Changes to a helical minibinder against a Lysinibacillus NERD domain-containing protein

The target, a NERD domain-containing protein from Lysinibacillus or possibly one domain of it: MFVKQREKSFKQLVLEALDRRLPKNHTRYEYFQEMLRRVRAGYAGEQHVDKVWQEINLQQPYVLLHDVEFQSMYQMDTLFLTQNFVLVIEIKNMVGRVEYMKEKHQFIRIHADGKVEGFRNPFDQVKRHARFLSKFLNERGYVMPIKYLVVAANPNMVMSSSLCSQPILHVSGLGERIERLLKQHQTIYIDKEELSELCTYMLQHHEPSQWNFTISRNELRKGALCSHCSFAYVVSYTYGRWRCTHCHKVDEQAFWHALQDYRLLIGEQISKAEFCVFFNMSSERAAYYLLKKLKFKAVGQNKNRKYIIRAK

The starting binder, 65 residues long: GEDPNESPEEQRERAMRAIRIFQELAWELIQLIDEGGKNDEKIIELIKRIMRVLRTLLKILEDMQ

Predicted structure:
Amino acid sequence: MFVKQREKSFKQLVLEALDRRLPKNHTRYEYFQEMLRRVRAGYAGEQHVDKVWQEINLQQPYVLLHDVEFQSMYQMDTLFLTQNFVLVIEIKNMVGRVEYMKEKHQFIRIHADGKVEGFRNPFDQVKRHARFLSKFLNERGYVMPIKYLVVAANPNMVMSSSLCSQPILHVSGLGERIERLLKQHQTIYIDKEELSELCTYMLQHHEPSQWNFTISRNELRKGALCSHCSFAYVVSYTYGRWRCTHCHKVDEQAFWHALQDYRLLIGEQISKAEFCVFFNMSSERAAYYLLKKLKFKAVGQNKNRKYIIRAK
Amino acid sequence: GEDPNESPEEQRERAMRAIRIFQELAWELIQLIDEGGKNDEKIIELIKRIMRVLRTLLKILEDMQ
């Protein structure tokens, strides 16, 4: 039994950092805020679906890979591996009436106010993923049945009759569907050792995509930002403590969180000079002291020396 | 879509794919041996993949009976 847990994507982490670092009057502020809202909703739906696996009594070897991506191109919400078959799951978290126009390969959502919104056909997505997986597995000599399913995470996603024949269901039925699949597919095609080797191979080939956002470092708010003030005010390092300039509370984590924002939005390496600029510090001696306390690995020599910021 | 088992057509397609994969792996193995066989680990790995494909093919054929 192995489970790769779901984590926030790089895109979500960047959007959350931009929520803290873009001025509210920035021309693209609302664009990124709407994108963050959608990404957060998707993640919440995925977490909701993930809980179903805790309720299933699995008495056989399996691998569960949440949020796995191959070739920085084929992101799969959940991949369930057994000795008998592979199951690809696509998760959708939305509300409203959903209709499928089969001849146009179009999936639409009709909101309560009558607004119509088109979105990418999840059946085409999961079929594309299944075709990739077939090739990926065949190269290693795995020729197992590959199944796919779309899961609606939100009970207020109302499925029209156009979806009756499609591989889609609400999350409430997922557990029973998994149990039924396991009962009906009992031919063992690979042994436990092969399943473990396949798991290792897939994890080694997990390649999350990069996301290119077009925000330069001079567009970003600088400094450690106070979480108690909703990141509106800076936290200054005075008398050995990180203290908010507005609410006056000590916030020692603000400086670490600011370094994570730098890592996500600017780069994984930071020089003393870059540290001083980002934290509005006049003293490179103070910057060196703070960087030394973090014990980051250093690369380069003299004025080319940079520190590698650790991910949390 | 909610067919609990593979259809006969799906089984046939998977069997045909297993045969094609066997042929591809066997050809790769021949090329690797022609290179002088200096990479015993790659040779063993290819043989393991071939055996896995053939074992799977046998099981598909048994299920079609």

The site on the target comprised a helix end and loop from Asn138 to Pro145, a second stretch from Gln184 to Asp191, and the helical Glu194 and Glu197. The binder approached it with two helices, preceded by an N-terminal loop. Its first helix laid Arg14, Arg17 and Ile21 along the target's Asn138 to Pro145 segment. Its second ran across the site, from Glu45 at the target's Arg140 to Asp63 at Thr187 and Tyr189. Every structure and outcome here came from prediction, and none was measured at the bench.

Each mutant was compared with the parent sequence, meaning the best design up to that point.

The first mutant was G1S+P4G, in the N-terminal loop, where Gly1 grazed the target's Ser165 and Pro4 had no stable partner. Predicted binding was unchanged, and the parent sequence was kept. Ser1 brushed the target's Lys147, and the Gly4 backbone hydrogen-bonded to Lys147 and His185, but bonds from a presumably mobile tail seemed to be worth little.

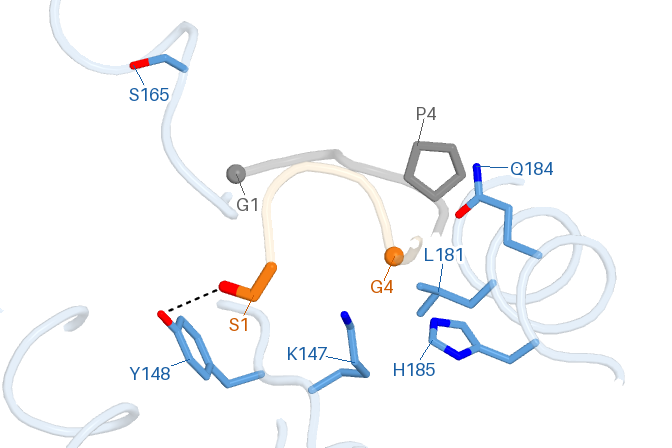
P4G and G1S near the target's Lys147, Ser165 and His185, with old side chains gray, new ones orange and target residues blue. The close-ups each come from a single predicted structure, whose polar contacts are dashed; the text counts only contacts that most of the models share.

Next came P4G+Q11L+R49F. Neither Pro4 nor Gln11, in the first helix, held on to the target. Arg49, in the second helix, hydrogen-bonded to the backbone of the target's Glu139 and lay against Arg140, a like charge. Predicted binding improved, and this became the parent sequence. Phe49 rested on Glu139 and Arg140, the Gly4 backbone bonded to Gln184 and His185, and Leu11 made no lasting contact. Exchanging charge repulsion for an aromatic face was a plausible gain, although no change was isolated.

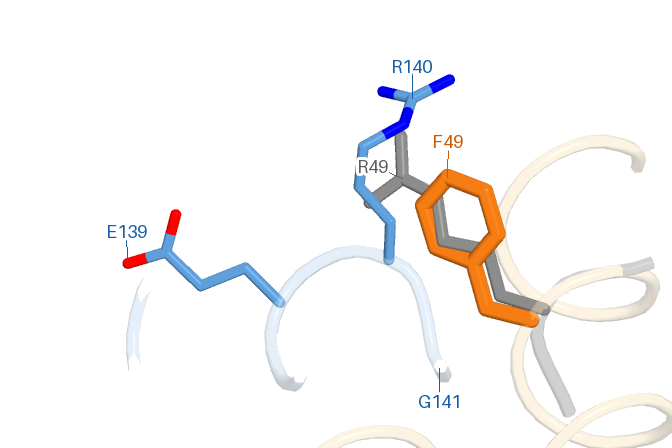
R49F beside the target's Glu139, Arg140 and Gly141.

L25H replaced a first-helix leucine that only skimmed the target's Asn138, Glu139 and Gly141. The modelled interface deteriorated sharply. His25 found no steady partner, and the binder's Val53 came off the target's Val143, although Ala18 gained a contact there. The leucine probably helped seat the helices in a way that a more polar ring could not.

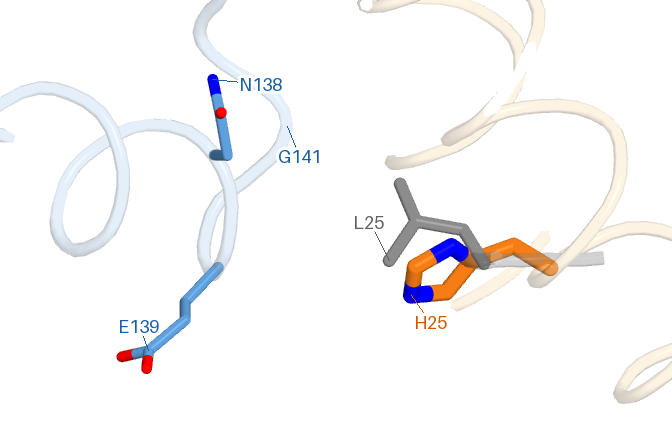
L25H opposite the target's Asn138, Glu139 and Gly141.

R14D reversed a charge in the first helix. Arg14 hydrogen-bonded to the target's Val143 backbone and Tyr189, and lay on Met144, Pro145 and Tyr189. The mutant was predicted to bind more weakly. Asp14 kept only the bond and packing with Tyr189, while the binder's tail lost its hold on Arg177, Arg180 and His185. New contacts elsewhere apparently did not make up for these losses in this parent sequence.

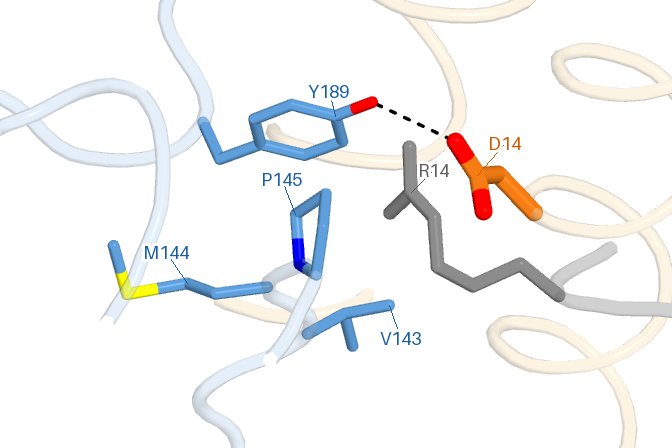
R14D among the target's Val143, Met144, Pro145 and Tyr189.

K42E reversed another charge, at a second-helix lysine with no regular target contact. It was disfavored by the calculation. Glu42 made no steady contact either, but the binder adopted a different pose, and the local contacts did not explain why.

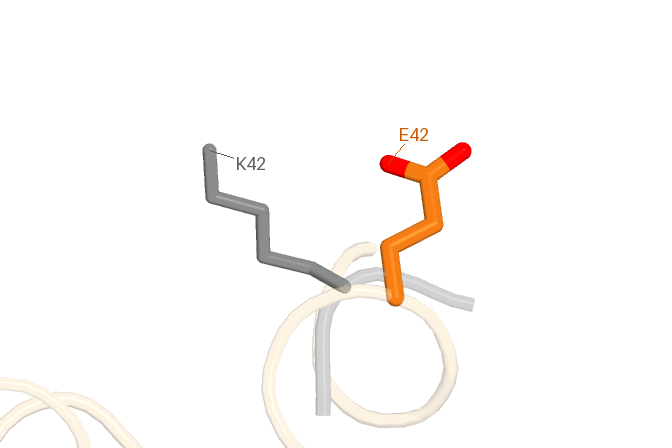
K42E, with the old binder laid onto the new pose and no target residue close enough to draw.

In N5G+L25H+I50V, the loop residue Asn5 had rested on the target's Gln184, Leu25 had skimmed Asn138, Glu139 and Gly141, and Ile50 in the second helix had no consistent target contact. Predicted binding was reduced. Gly5 just reached Gln184 and His185, while His25 and Val50 engaged nothing steadily. Val53 again left the target's Val143, and the binder's Glu45 lost its salt bridge to Arg140. His25 was the likeliest cause, given its effect alone.

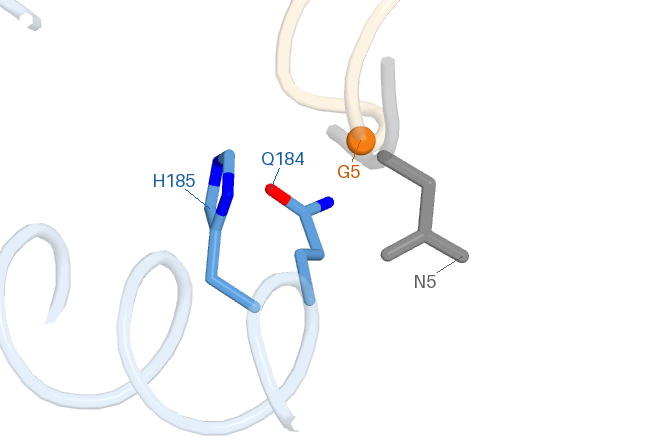
N5G next to the target's Gln184 and His185.

K59R+D63A altered the far end of the second helix. Lys59 lay on the target's Thr187 and Tyr189 and bonded to the Ile188 backbone, while Asp63 hydrogen-bonded to Thr187 and Tyr189. The mutant was predicted to bind more tightly and became the parent sequence. Arg59 stretched along Ile188, Tyr189 and Ile190, bonded to the Tyr189 backbone, and formed salt bridges with Asp191 and Glu194. Ala63 only brushed Thr187, and the binder's Glu6 took over hydrogen bonding to Thr187 and Tyr189, as the tail let go of Arg177, Arg180 and His185. A long side chain with a broad guanidinium group seemed well suited to this acidic patch, though the pair was never separated.

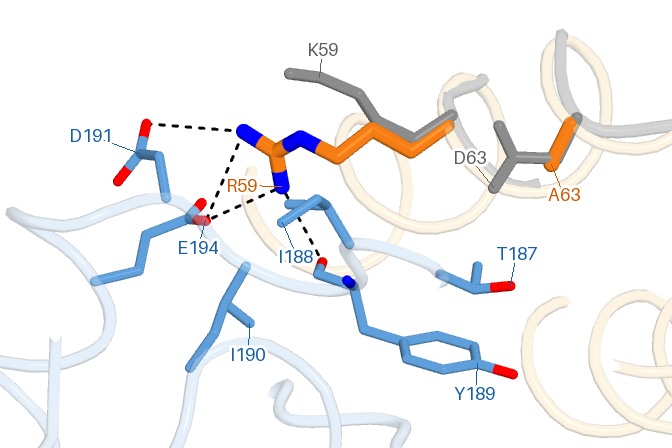
K59R and D63A along the target's Thr187 to Asp191 and Glu194, with the old binder laid onto the new pose.

E2S removed a charge from a tail residue that had no settled partner. It was predicted to be tolerated, without gain, so the parent sequence stayed. Ser2 was equally unengaged, as one might expect outside the interface.

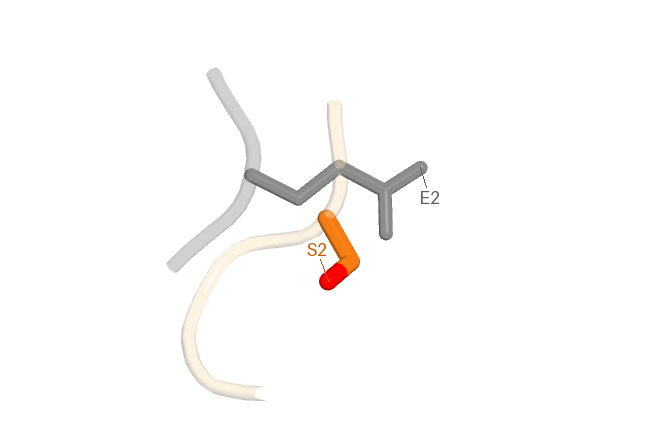
E2S, with no target residue near enough to be shown.

N5G was then made alone, at an asparagine that now only grazed the target's Gln184, Gln186 and Thr187. Predicted binding was unchanged, and the change was not kept. Gly5 lightly touched Gln184 and His185, suggesting that the side chain had contributed little.

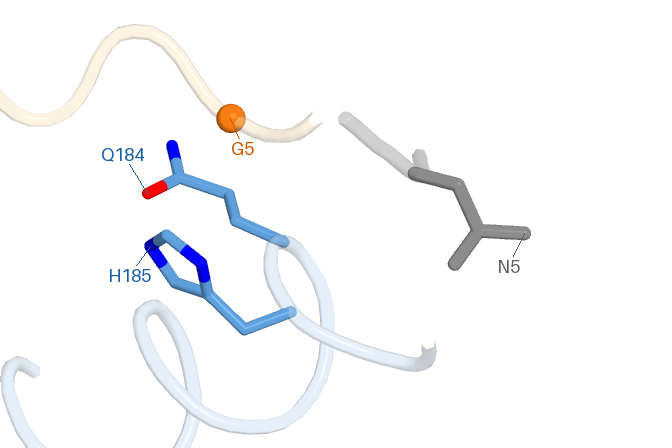
N5G by the target's Gln184 and His185, with the old binder laid onto the new pose.

E6D+F49K+R52K changed three interface residues. Glu6 bonded to the target's Thr187 and Tyr189, and Phe49 lay on Glu139, Arg140 and Tyr201. Arg52, in the second helix, bonded to the Arg140 backbone and Tyr142, covered Gly141 and paired with Glu197. The calculation disfavored the combination. Asp6 still bonded to the same target loop and Lys52 preserved the arginine's contacts, whereas Lys49, though bonded to the Glu139 backbone, put a positive charge back beside Arg140. That repulsion was the most evident suspect, but the other changes could have shared the cost.

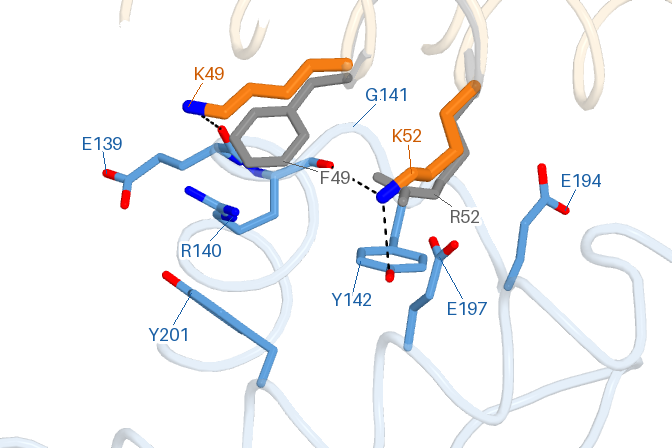
R52K and F49K against the target's Glu139 to Tyr142, Glu194, Glu197 and Tyr201.

I21K put a charge in the first helix where isoleucine sat on the target's Asn138 and Val143. It was predicted to be damaging. Lys21 reached the same residues, but the binder's Arg14 and Ala18 slipped off Val143, and Leu25 off Glu139. A flexible, charged side chain was probably a poorer cover for the valine than a branched hydrocarbon.

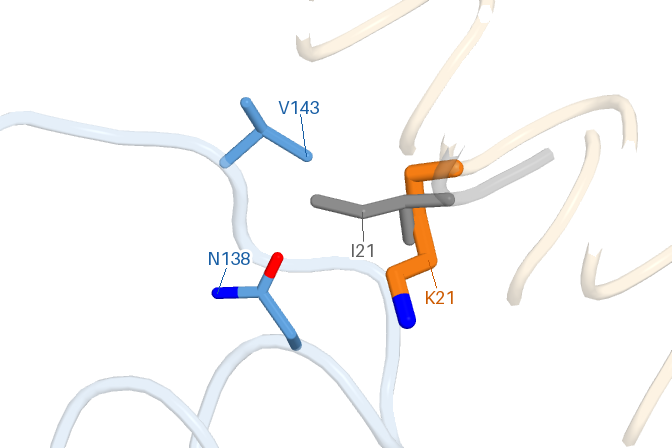
I21K over the target's Asn138 and Val143.

R14D was made again, in a parent sequence now carrying Arg59 and Ala63. Here Arg14 lay on the target's Val143, Met144, Pro145 and Tyr189 without hydrogen-bonding to them. The modelled interface improved, and the mutant became the parent sequence. Asp14 packed against Tyr189 and hydrogen-bonded to it, and the binder's Glu45 regained its salt bridge to Arg140, although Ala18, Leu25 and Phe49 each lost some packing. The reversal from the earlier result probably reflected context: the arginine's hydrogen bonds and the tail contacts sacrificed before were already gone. With Asp63 removed, there may also have been more room for a carboxylate near Tyr189.

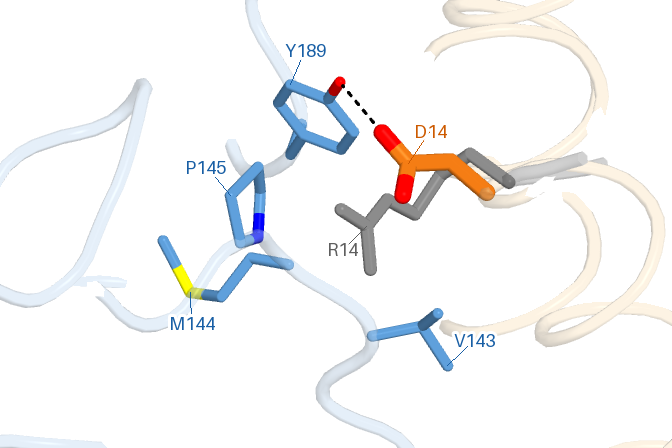
R14D with the target's Val143, Met144, Pro145 and Tyr189.

G1S+E6V+L25A combined changes at the unengaged Gly1, at Glu6, which lay on the target's His185 and bonded to Thr187, and at Leu25, still skimming Asn138, Glu139 and Gly141. Predicted binding was greatly reduced. Val6 kept the His185 contact but could not make the side-chain hydrogen bond, and neither Ser1 nor Ala25 held the target. The binder's Ile21 and Val53 both left Val143, and Glu45 parted from Arg140. The resemblance to the His25 mutants pointed to the missing leucine, although Val6 may have added to the damage.

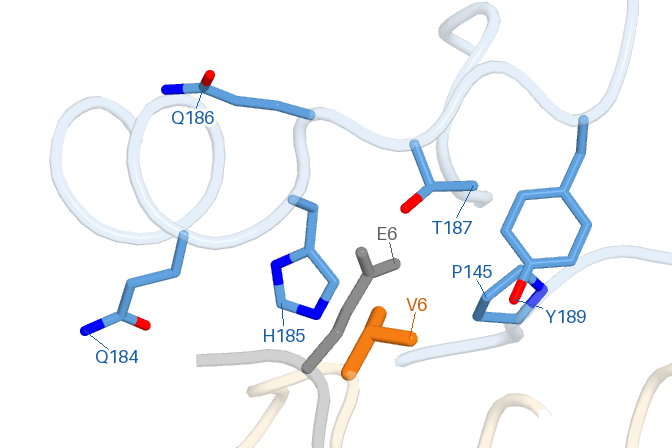
E6V near the target's Pro145, Gln184 to Thr187, and Tyr189.

L25Y placed a larger, aromatic residue at that same light contact with the target's Asn138, Glu139 and Gly141. This mutant was predicted to bind more weakly. Tyr25 packed on Gly141 and hydrogen-bonded to the backbones of Asn138 and Gly141, yet the binder's Ile21 lost Val143. The new bonds apparently came at the price of the neighboring nonpolar fit.

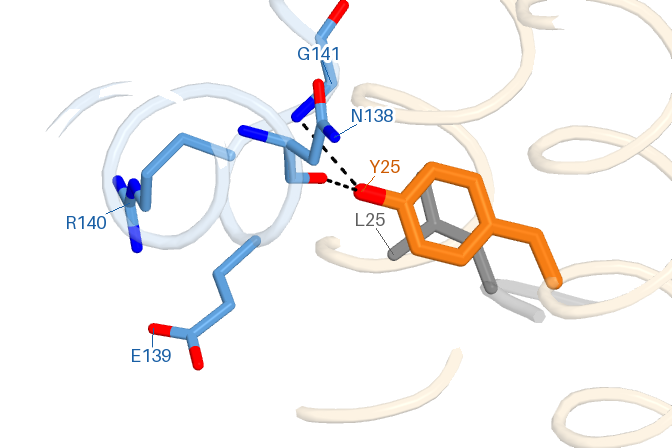
L25Y facing the target's Asn138 to Gly141.

N5G+L25H paired two peripheral residues, Asn5 just touching the target's Gln184 and Leu25 at the edge of Asn138, Glu139 and Gly141. The modelled interface deteriorated. Gly5 brushed Gln184 and His185, His25 had no stable partner, and the binder lost the packing of Ile21 and Val53 on Val143 along with the salt bridge from Glu45 to Arg140. Since N5G alone had been neutral earlier, the histidine was probably responsible.

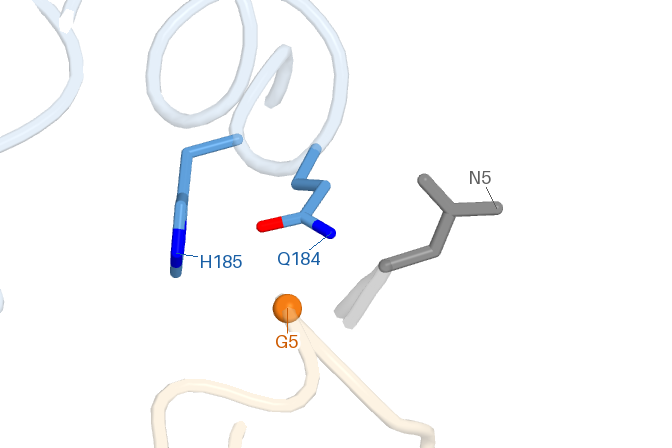
N5G alongside the target's Gln184 and His185.

A18S+F49L changed a first-helix alanine that grazed the target's Val143 and the phenylalanine resting on Arg140. The pair was disfavored by the calculation. Ser18 and Leu49 kept those same partners, so the contacts alone did not explain it. An aromatic ring may suit the arginine better than leucine does, or a hydroxyl may sit poorly beside the valine.

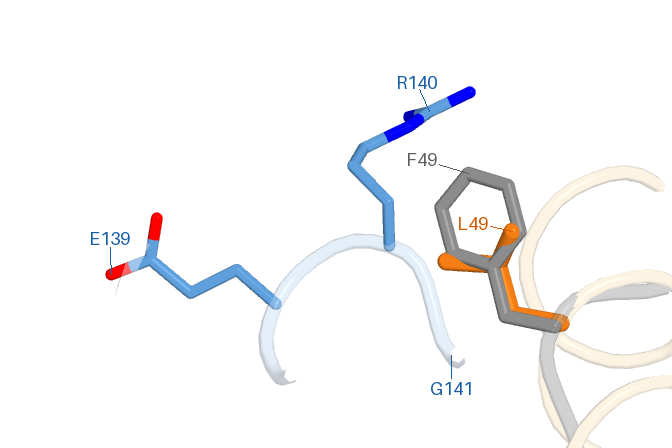
F49L next to the target's Glu139, Arg140 and Gly141.

D3S replaced a tail aspartate that by now had no persistent target contact. Predicted binding was unchanged, and the parent sequence was retained. Ser3 just reached the target's Gln186 and the binder's Leu25 settled on Glu139, neither apparently enough to matter.

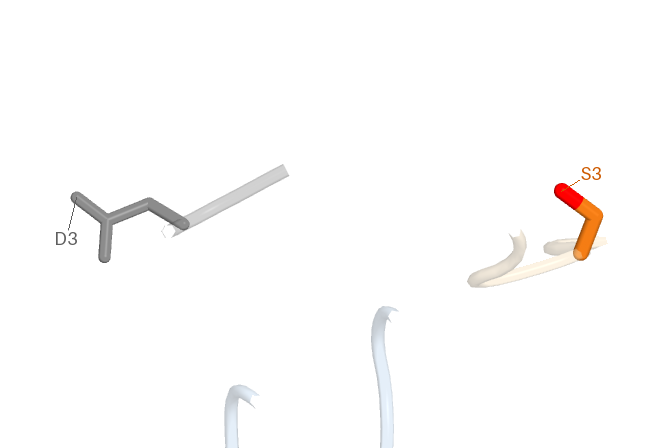
D3S, with the old binder laid onto the new pose and no target residue within drawing range.

The best design overall was therefore the one carrying P4G+Q11L+R14D+R49F+K59R+D63A. It was predicted to bind far more tightly than the starting binder, and its interface was modelled with confidence.

Its sequence: GEDGNESPEELREDAMRAIRIFQELAWELIQLIDEGGKNDEKIIELIKFIMRVLRTLLRILEAMQ

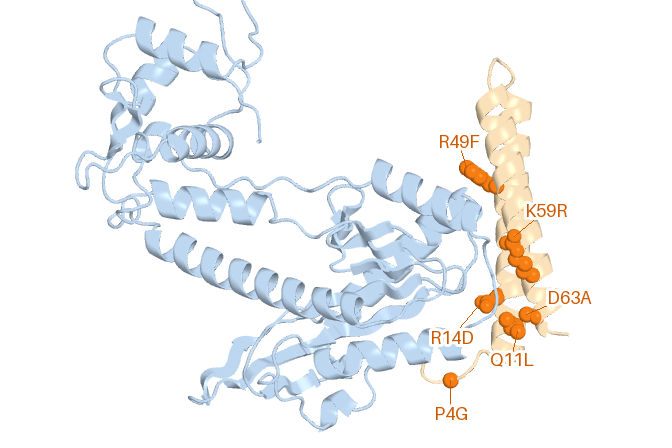
The whole final complex, with the target pale blue, the binder pale orange and side chains that differ from the start as orange spheres.

The predictions favored a nonpolar center with matched charges around it. The binder's Ile21 and Val53, together with Thr56, covered the target's Val143, and Leu25 appeared to support that fit despite hardly touching the target. The target's Tyr189 was met by Thr56, Arg59, Ile60 and Asp14, the aspartate being favored only once Arg59 and Ala63 were present. The acidic patch of Asp191, Glu194 and Glu197 took long basic side chains at binder positions 52, 55 and 59, while the target's Arg140 was best served by phenylalanine at 49, with glutamate at 45. Glu6 and a small residue at 63 met the target's Thr187. Several of these residues were never varied, or varied only in combination, so their individual worth remained an inference.

The calculations argued against a positive charge at binder position 49, lysine at 21, glutamate at 42, and histidine, tyrosine or probably alanine in place of Leu25. Changes confined to the first five residues made little difference, and extra hydrogen bonds were no advantage when they came with a loss of packing on the target's Val143.